Client: A tyrosine sits amid leucines and charged side chains at a site on methylenetetrahydrofolate reductase from Apilactobacillus, the target of my 79-residue minibinder.

The target sequence is: MMRSYLMSKQILSVEIAPDLLQIKSMRYYLNKWQPDFVSISNLSRFSFDNITQCASYIQKALNIPVVIHLTGISHNKREIDESLKILRQNNISNLLLLRGDKHGHIKNYFPYANELVKYVKSKNDKFKIMGACYPEVHPEAQSLIEDIQHLKTKVNAGCTQLISQMFFDNQKYYQFIKETNKQNIKVPILAGIMPITEMQTVNWLKKIKMDIPQFIQNNNDLKQAGIKFTIEQINDLYKNNVDGIHLYTMNNWSATDEIIKNIKRSELNE

The starting binder is: MSEEDKATLEFIRGTLREALAEIREENPEAYNEIFKAVFGHEPDEEDAEKEEEKQMEEYSEDELIKAFKDILLEYRALQ

This is the structural model for those sequences.
Amino acid sequence: MMRSYLMSKQILSVEIAPDLLQIKSMRYYLNKWQPDFVSISNLSRFSFDNITQCASYIQKALNIPVVIHLTGISHNKREIDESLKILRQNNISNLLLLRGDKHGHIKNYFPYANELVKYVKSKNDKFKIMGACYPEVHPEAQSLIEDIQHLKTKVNAGCTQLISQMFFDNQKYYQFIKETNKQNIKVPILAGIMPITEMQTVNWLKKIKMDIPQFIQNNNDLKQAGIKFTIEQINDLYKNNVDGIHLYTMNNWSATDEIIKNIKRSELNE
Amino acid sequence: MSEEDKATLEFIRGTLREALAEIREENPEAYNEIFKAVFGHEPDEEDAEKEEEKQMEEYSEDELIKAFKDILLEYRALQ
């Protein structure tokens, strides 16, 4: 499963929200964990300026690389250009480019993520672009093979790394990785992992019709069961030589800390 | 001032600036009350943004974080 031969170790990355009230926890835990990078959620109530200010803080004060999310479906070229200018001014060069959801005021200049990737690469070659991927067959795709052909188009447009949507069945992830190998997708793919430690998360997953792990049905202590499941899931992935993990923390510092203490990354060189 | 300190203050000040701007736009009556509750006096400038920046320059990191928390508490209380 090692797509980028010569990586020194399997990747651990985390996603957080830029909540100022948690700046002391953010500093303490990010310094303790030393993730290979931090991505900053764009699904929160925070402005792009506030997100980039938090990103600059993490990059400069904590010396950890950051990734900023941009979505295409609700932005025109001018708005993307303005965002890229702000990013350059803050020395932020790592982007996760997404289509986004069809809500409200859709401008439709970038209806597909590969077009956004191509546009951003044309404006400034210094940006390192990540794309999203989906270990399960996308509802709009006819097969896993077809879905990965579309992913290959995005990689060829300029993505150098991929981060998957969350999943709870590692076998589906391994099947997905096998097919990406068959289609010669050589960029690193990080497994997206979402701990289920609160009922609010369970309820949200049910609303979006995700398959829910069985441990939810049988547990008096969701937090501990969720932490245990996540540790076992991640260690199984690492044991099977995945390129790395992207942990959707939801700013749950204590649960995330317990998970990170108990996962075992391989050192690939030295 | 170190680069770490500059980035930290920009994150804090940027967050306060946006919170105050949102309150000013959405609820101007509450803005003066919140400003007074947090900074101890009504704004004395016609340019509220200039007065906000003046106040933020006088506050330490911990005082600015407390100010942000107080802004949120006061605004919620006025809703």
């Amino acid at each position: 499963m090692m797509r980028s031969y010569l990586m020194s170790k399997q990747i651990l990355s985390v996603e957080i929200a830029p909540d100022l009230l948690q700046i002391k926890s953010m500093r303490y835990y990010l310094n303790k964990w030393q993730p290979d990078f931090v991505s900053i959620s764009n699904l929160s109530r925070f402005s792009f300026d506030n997100i980039t200010q938090c990103a600059s803080y993490i990059q400069k004060a904590l010396n950890i690389p950051v990734v900023i999310h941009l979505t295409g479906i609700s932005h025109n070229k001018r708005e993307i250009d303005e965002s890229l200018k702000i990013l350059r001014q803050n020395n932020i060069s790592n982007l996760l480019l997404l289509r986004g959801d069809k809500h409200g005021h859709i401008k439709n200049y970038f209806p597909y993520a590969n077009e956004l990737v191509k546009y951003v690469k044309s404006k400034n070659d210094k940006f390192k672009i990540m794309g999203a991927c989906y270990p399960e067959v996308h509802p709009e795709a006819q097969s896993l093979i077809e879905d990965i052909q579309h992913l290959k188009t995005k990689v060829n447009a300029g993505c150098t790394q991929l981060i998957s949507q969350m999943f709870f069945d590692n076998q589906k992830y391994y099947q997905f990785i096998k097919e990406t190998n068959k289609q010669n997708i050589k960029v690193p793919i990080l497994a997206g992992i979402m701990p289920i430690t609160e009922m609010q998360t369970v309820n949200w997953l049910k609303k979006i019709k995700m398959d829910i792990p069985q441990f939810i049905q049988n547990n008096n202590d969701l937090k501990q069961a969720g932490i245990k499941f996540t540790i076992e899931q991640i260690n199984d992935l690492y044991k099977n030589n995945v390129d790395g993990i992207h942990l959707y923390t939801m700013n749950n510092w204590s649960a995330t800390d317990e998970i990170i203490k108990n996962i075992k990354r391989s050192e690939l060189n030295e | 001032m170190s680069e770490e300190d500059k980035a930290t203050l920009e994150f804090i000040r940027g967050t306060l600036r946006e919170a105050l701007a949102e309150i000013r736009e959405e609820n101007p009556e509450a803005y003066n009350e919140i400003f007074k509750a947090v900074f101890g006096h009504e704004p004395d400038e016609e340019d509220a943004e200039k007065e906000e920046e003046k106040q933020m320059e006088e506050y330490s990191e911990d005082e600015l974080i407390k100010a942000f928390k107080d802004i949120l508490l006061e605004y919620r209380a006025l809703q």

Consultant: That tyrosine is the target's Y57. The binder's first helix lays T8 and F11 against it, while its fourth helix meets the target's L20, L21 and K24. All structures and binding outcomes here are computed, and none has been measured. Each candidate is compared with the baseline, the best design so far.

Client: Does F68→Y push the binder's affinity up or down?

Consultant: Up, by prediction, so this becomes the baseline. On the fourth helix, either ring rests against the target's loop residues L20 and L21. Tyrosine adds a hydroxyl, but the unchanged contacts don't explain the gain.

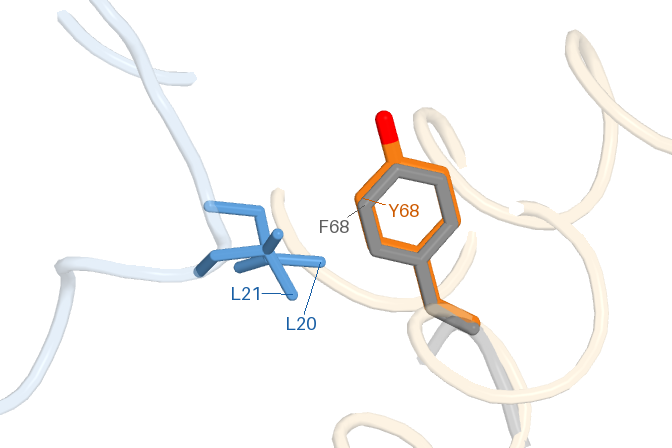
F68→Y beside L20 and L21, with the old side chain gray, the new one orange and target residues blue. Here and below, any dashes link polar atoms that lie close in one sampled model; a bond that most other predictions lack is treated as absent in the text.

Client: What happens to binding with A7→L/F11→Y/I12→L/E18→S?

Consultant: It probably improves, and these first-helix edits all carry forward. Where alanine meets only the target's K60, leucine also reaches Y57 and A61. Positions 11 and 12 keep their partners, and position 18 trades a hydrogen bond with the target's S47 for one with Q53. More nonpolar packing may help, but no edit can be credited alone.

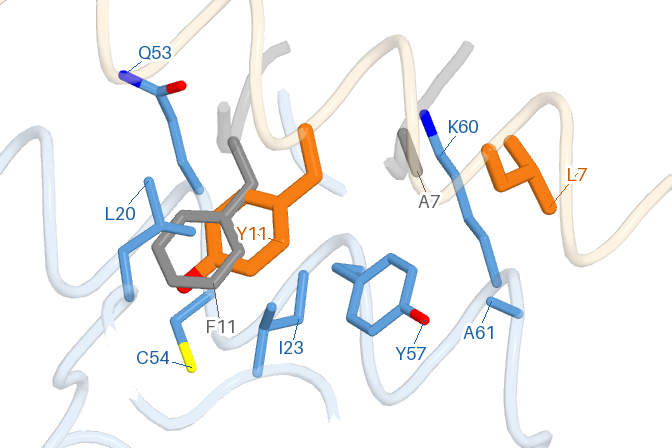
F11→Y and A7→L with the target's L20, I23, Q53, C54, Y57, K60 and A61.

Client: What happens to affinity when T8→G is introduced?

Consultant: Predicted affinity falls sharply. The binder's T8 packs against the target's Y57 and hydrogen-bonds to it and to R27, whereas glycine only grazes I23 and Y57. Losing those interactions is a likely cause, and glycine may also loosen the helix.

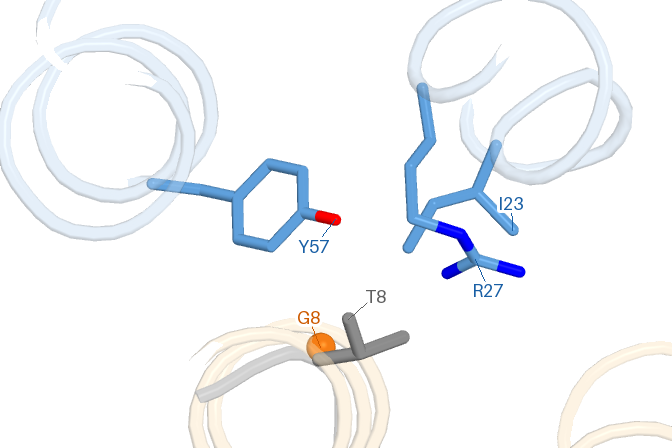
T8→G with the target's I23, R27 and Y57.

Client: Is the binder worse than the baseline after T8→E/Y11→L/E61→W/K69→F?

Consultant: Yes, it is expected to bind far worse. The edits replace T8's hydroxyl, Y11's broadly packed ring and the E61 charge that pairs with the target's R27. The candidate has no reliable placement on the target, so its new contacts are unknown.

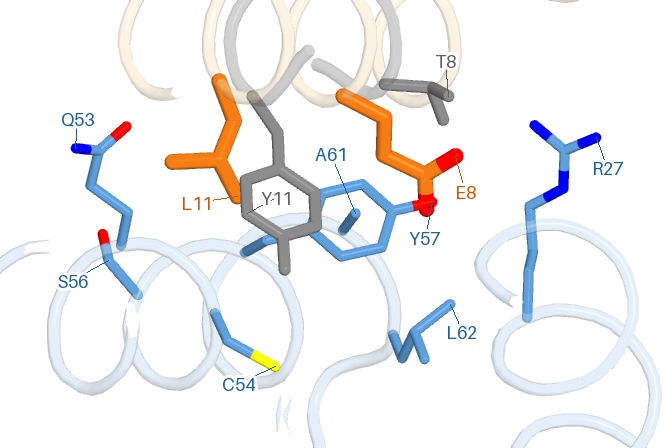
Y11→L and T8→E laid onto the earlier design's pose, near target residues including R27, Q53, C54 and Y57.

Client: I'd welcome your opinion on whether T8→I moves affinity up or down.

Consultant: Far down, in the predictions. Isoleucine branches like threonine and packs against the target's I23 and Y57, but its side chain cannot hydrogen-bond. The binder's E4 and S18 lose hydrogen bonds too. Nonpolar contact seems a poor substitute for the hydroxyl.

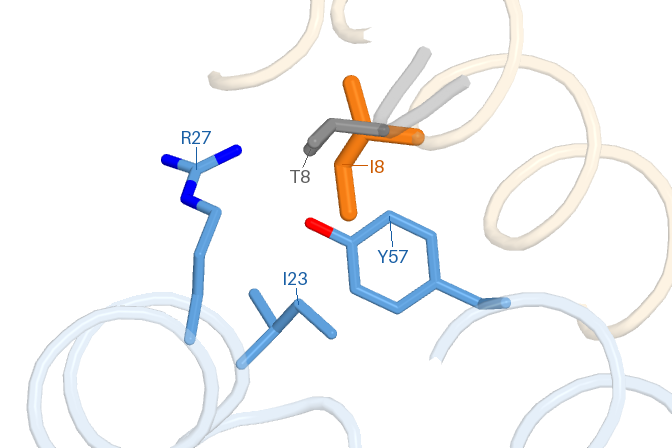
T8→I with the target's I23, R27 and Y57.

Client: How does binding respond when the binder carries L72→I?

Consultant: It probably stays level, so the baseline keeps L72. That fourth-helix leucine touches the target's L21, while isoleucine makes no lasting contact, which suggests this interaction is dispensable.

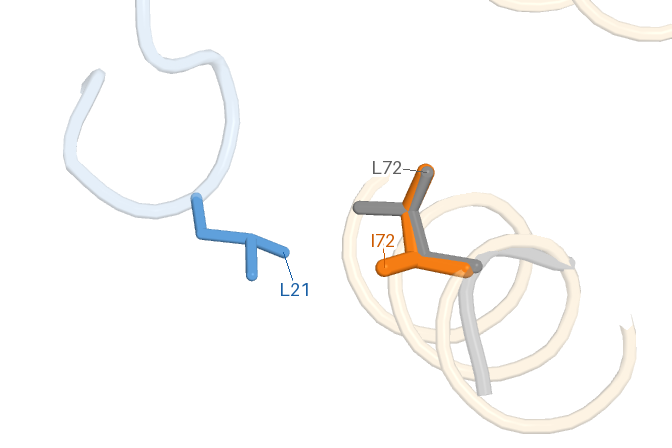
L72→I with the target's L21.

Client: What becomes of affinity with T8→S/S18→R/E61→D/K69→S?

Consultant: Modelled affinity falls steeply. In the baseline, T8 and E61 engage the target's R27, S18 bonds to its Q53, and K69 lies against its L21. Serine keeps a hydroxyl at 8 and aspartate a charge at 61, yet no trustworthy bound arrangement emerges, and I can't single out a cause.

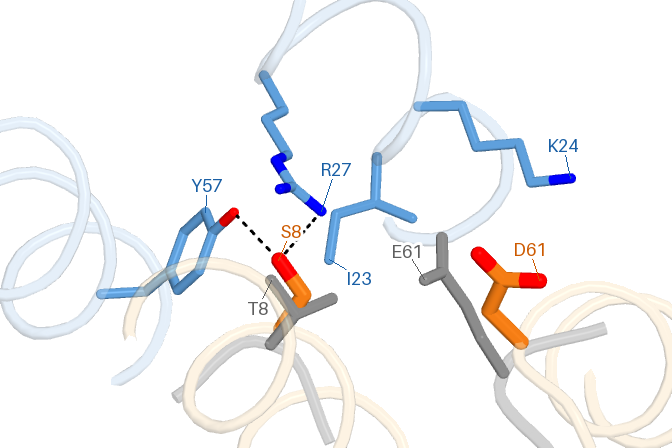
T8→S and E61→D with the target's I23, K24, R27 and Y57.

Client: Does E4→D/D5→L/Y68→D/K69→R leave a worse binder than the baseline?

Consultant: Yes, much worse by prediction. The binder's E4 normally reaches the target's R27 and N31, and Y68 covers its L20 and L21. A shorter acid at 4 and a charge beside those leucines could both hurt, but this candidate's position on the target is too uncertain to tell.

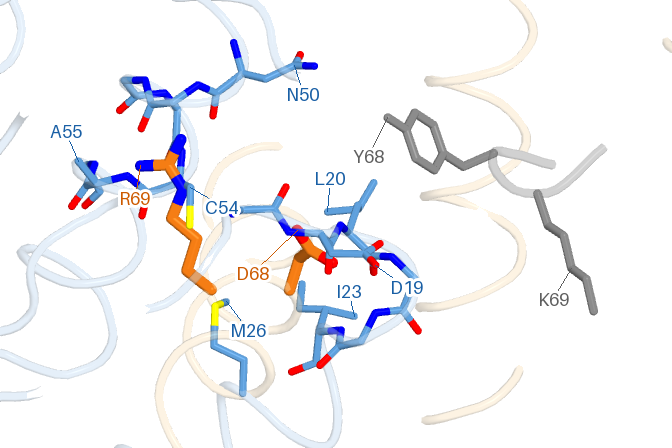
K69→R and Y68→D laid onto the earlier design's pose, near target residues including L20, L21, I23 and Q53.

Client: Which way does K69→R alone push affinity?

Consultant: Neither direction, the predictions suggest, and K69 stays. Both long, positive side chains lean on the target's L21. That points toward the other edits in the previous candidate as the source of its loss.

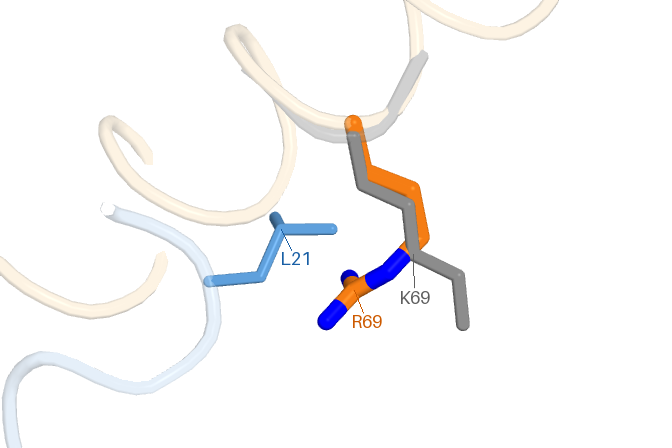
K69→R with the target's L21.

Client: What happens to binding when the binder carries T15→I?

Consultant: It probably improves, and I15 joins the baseline. This first-helix position gives up a side-chain hydrogen bond to the target's Q53 but keeps the backbone one, and its packing extends from L20 to N50 and Q53. The fuller fit plausibly outweighs the lost bond.

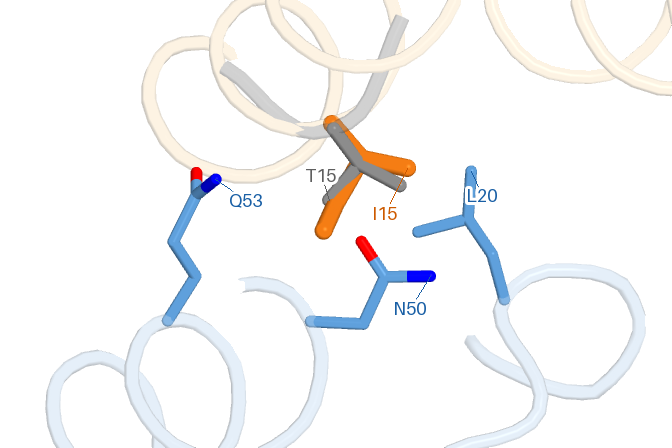
T15→I with the target's L20, N50 and Q53.

Client: What does introducing T8→Y do to affinity?

Consultant: Computed affinity drops a long way. The ring meets the target's I23, R27 and Y57, but threonine's hydrogen bond to Y57 is gone. The binder's Y11 also loses contact with L20, and its E4 with N31, so the bulk may be disturbing its neighbours.

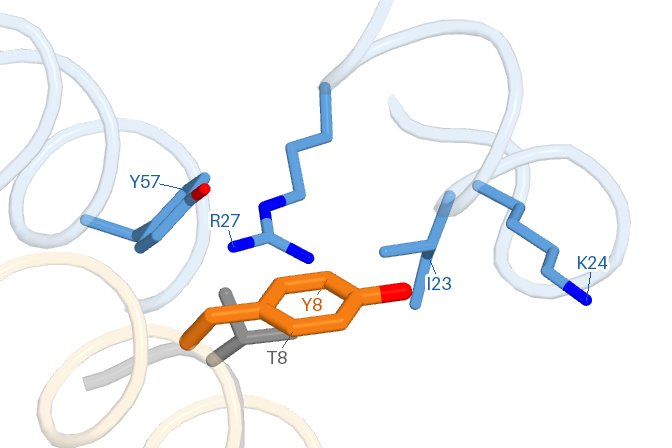
T8→Y with the target's I23, K24, R27 and Y57.

Client: Is the binder worse than the baseline after T8→L?

Consultant: Yes, it is predicted to bind worse. Leucine also lies against the target's I23, R27 and Y57 without the hydrogen bond, and the binder's E61 loses its salt bridge to R27. Wider contact apparently fails to repay the lost polar interactions.

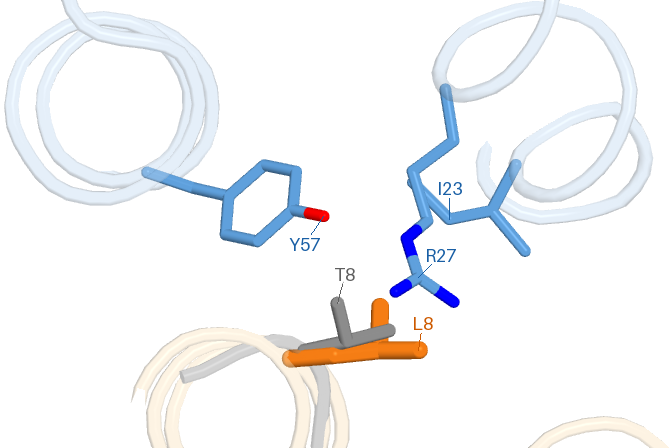
T8→L with the target's I23, R27 and Y57.

Client: Would Y11→F/I15→V/S18→E/E51→Q send affinity up or down?

Consultant: Down, by a large predicted margin. F11 keeps the same partners, and position 51, on the third helix, has no stable target contact either way. V15 no longer packs against the target's N50 and Q53, while E18 puts a negative charge beside its D49, where serine offers a hydrogen bond. Lost packing and repulsion are plausible causes, though neither is isolated.

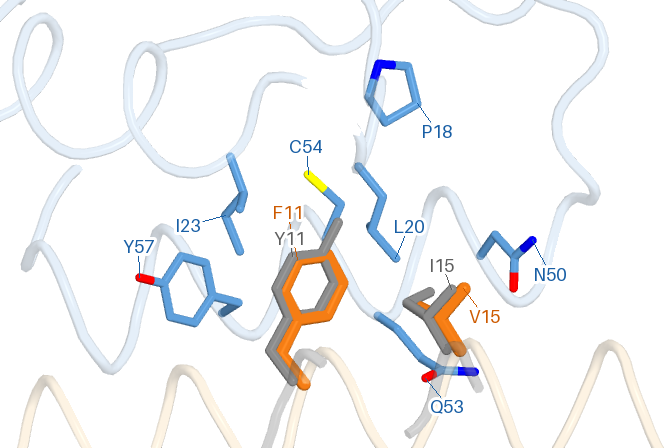
Y11→F and I15→V with target residues including L20, I23, N50, Q53 and Y57.

Client: How does binding fare with K69→F?

Consultant: It probably stays level, leaving the baseline unchanged. Phenylalanine rests on the target's L21 as lysine and arginine do, so charge seems unimportant here.

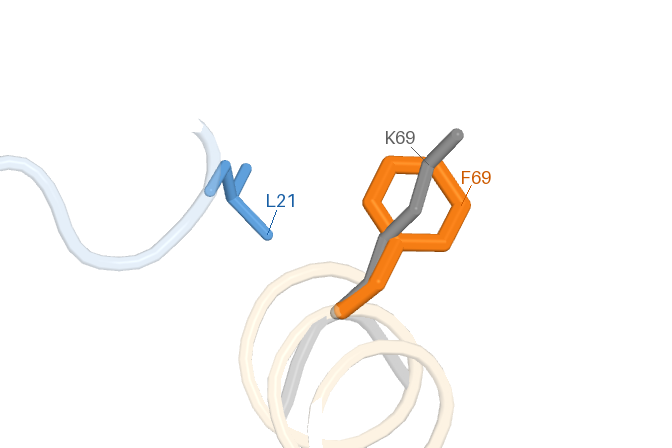
K69→F with the target's L21.

Client: What happens to affinity with E4→V/G14→Y/Y68→V/K69→L?

Consultant: It is expected to fall. V4 touches the target's A61 but forfeits the salt bridge to R27 and hydrogen bond to N31. V68 keeps only the target's L20, while L69 still meets L21. Y14 gains a hydrogen bond to the target's D49 and packing against D49 and Q53, seemingly too little to offset the losses.

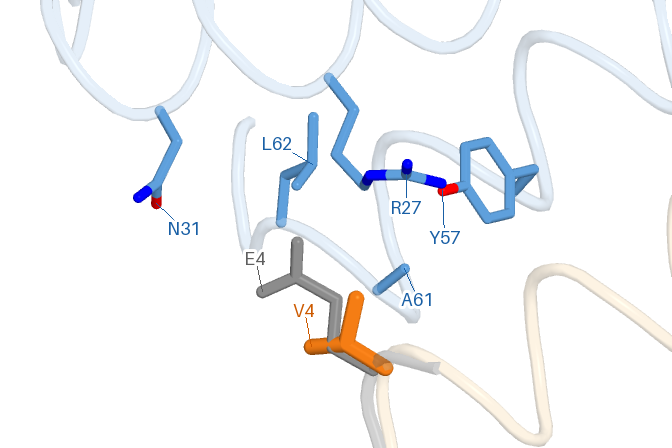
E4→V with the target's R27, N31, Y57, A61 and L62.

Client: Which design comes out best overall?

Consultant: The one carrying A7→L/F11→Y/I12→L/T15→I/E18→S/F68→Y, predicted to bind far better than the start, with a confidently modelled interface.

Its sequence is: MSEEDKLTLEYLRGILRSALAEIREENPEAYNEIFKAVFGHEPDEEDAEKEEEKQMEEYSEDELIKAYKDILLEYRALQ

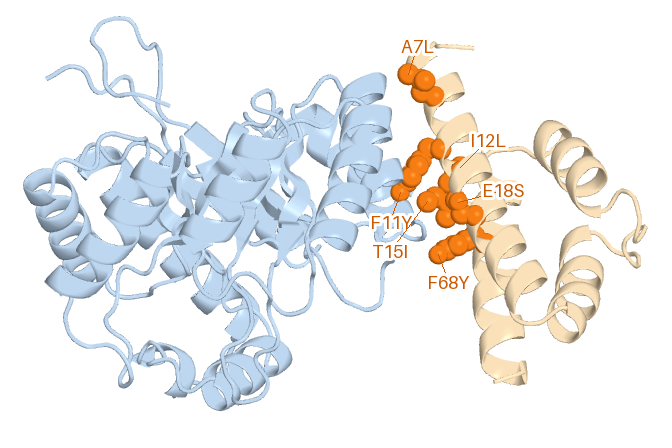
The final complex, with the target pale blue, the binder pale orange and side chains that differ from the start as orange spheres.

Client: So what does this target want from a binder?

Consultant: The predictions favor threonine at binder position 8, compact and able to hydrogen-bond to the target's Y57. Around it, they favor nonpolar packing from L7, Y11, L12 and I15, which together run from the target's L20 and N50 to K60 and A61. On the fourth helix, tyrosine at 68 suits the target's L20 and L21. Of the gains, only I15 and Y68 are shown individually.

The favored design also sets the acids E4, D5 and E61 against the target's R27, D62 against its K24, and a small neutral hydroxyl at 18 beside its D49. Positions 69 and 72 tolerate the single edits tried. The predictions argue against glycine or larger hydrophobic residues at 8. Less firmly, since those edits come in groups, they discourage an acid at 18, losing the ring at 11 or 68, and replacing E4.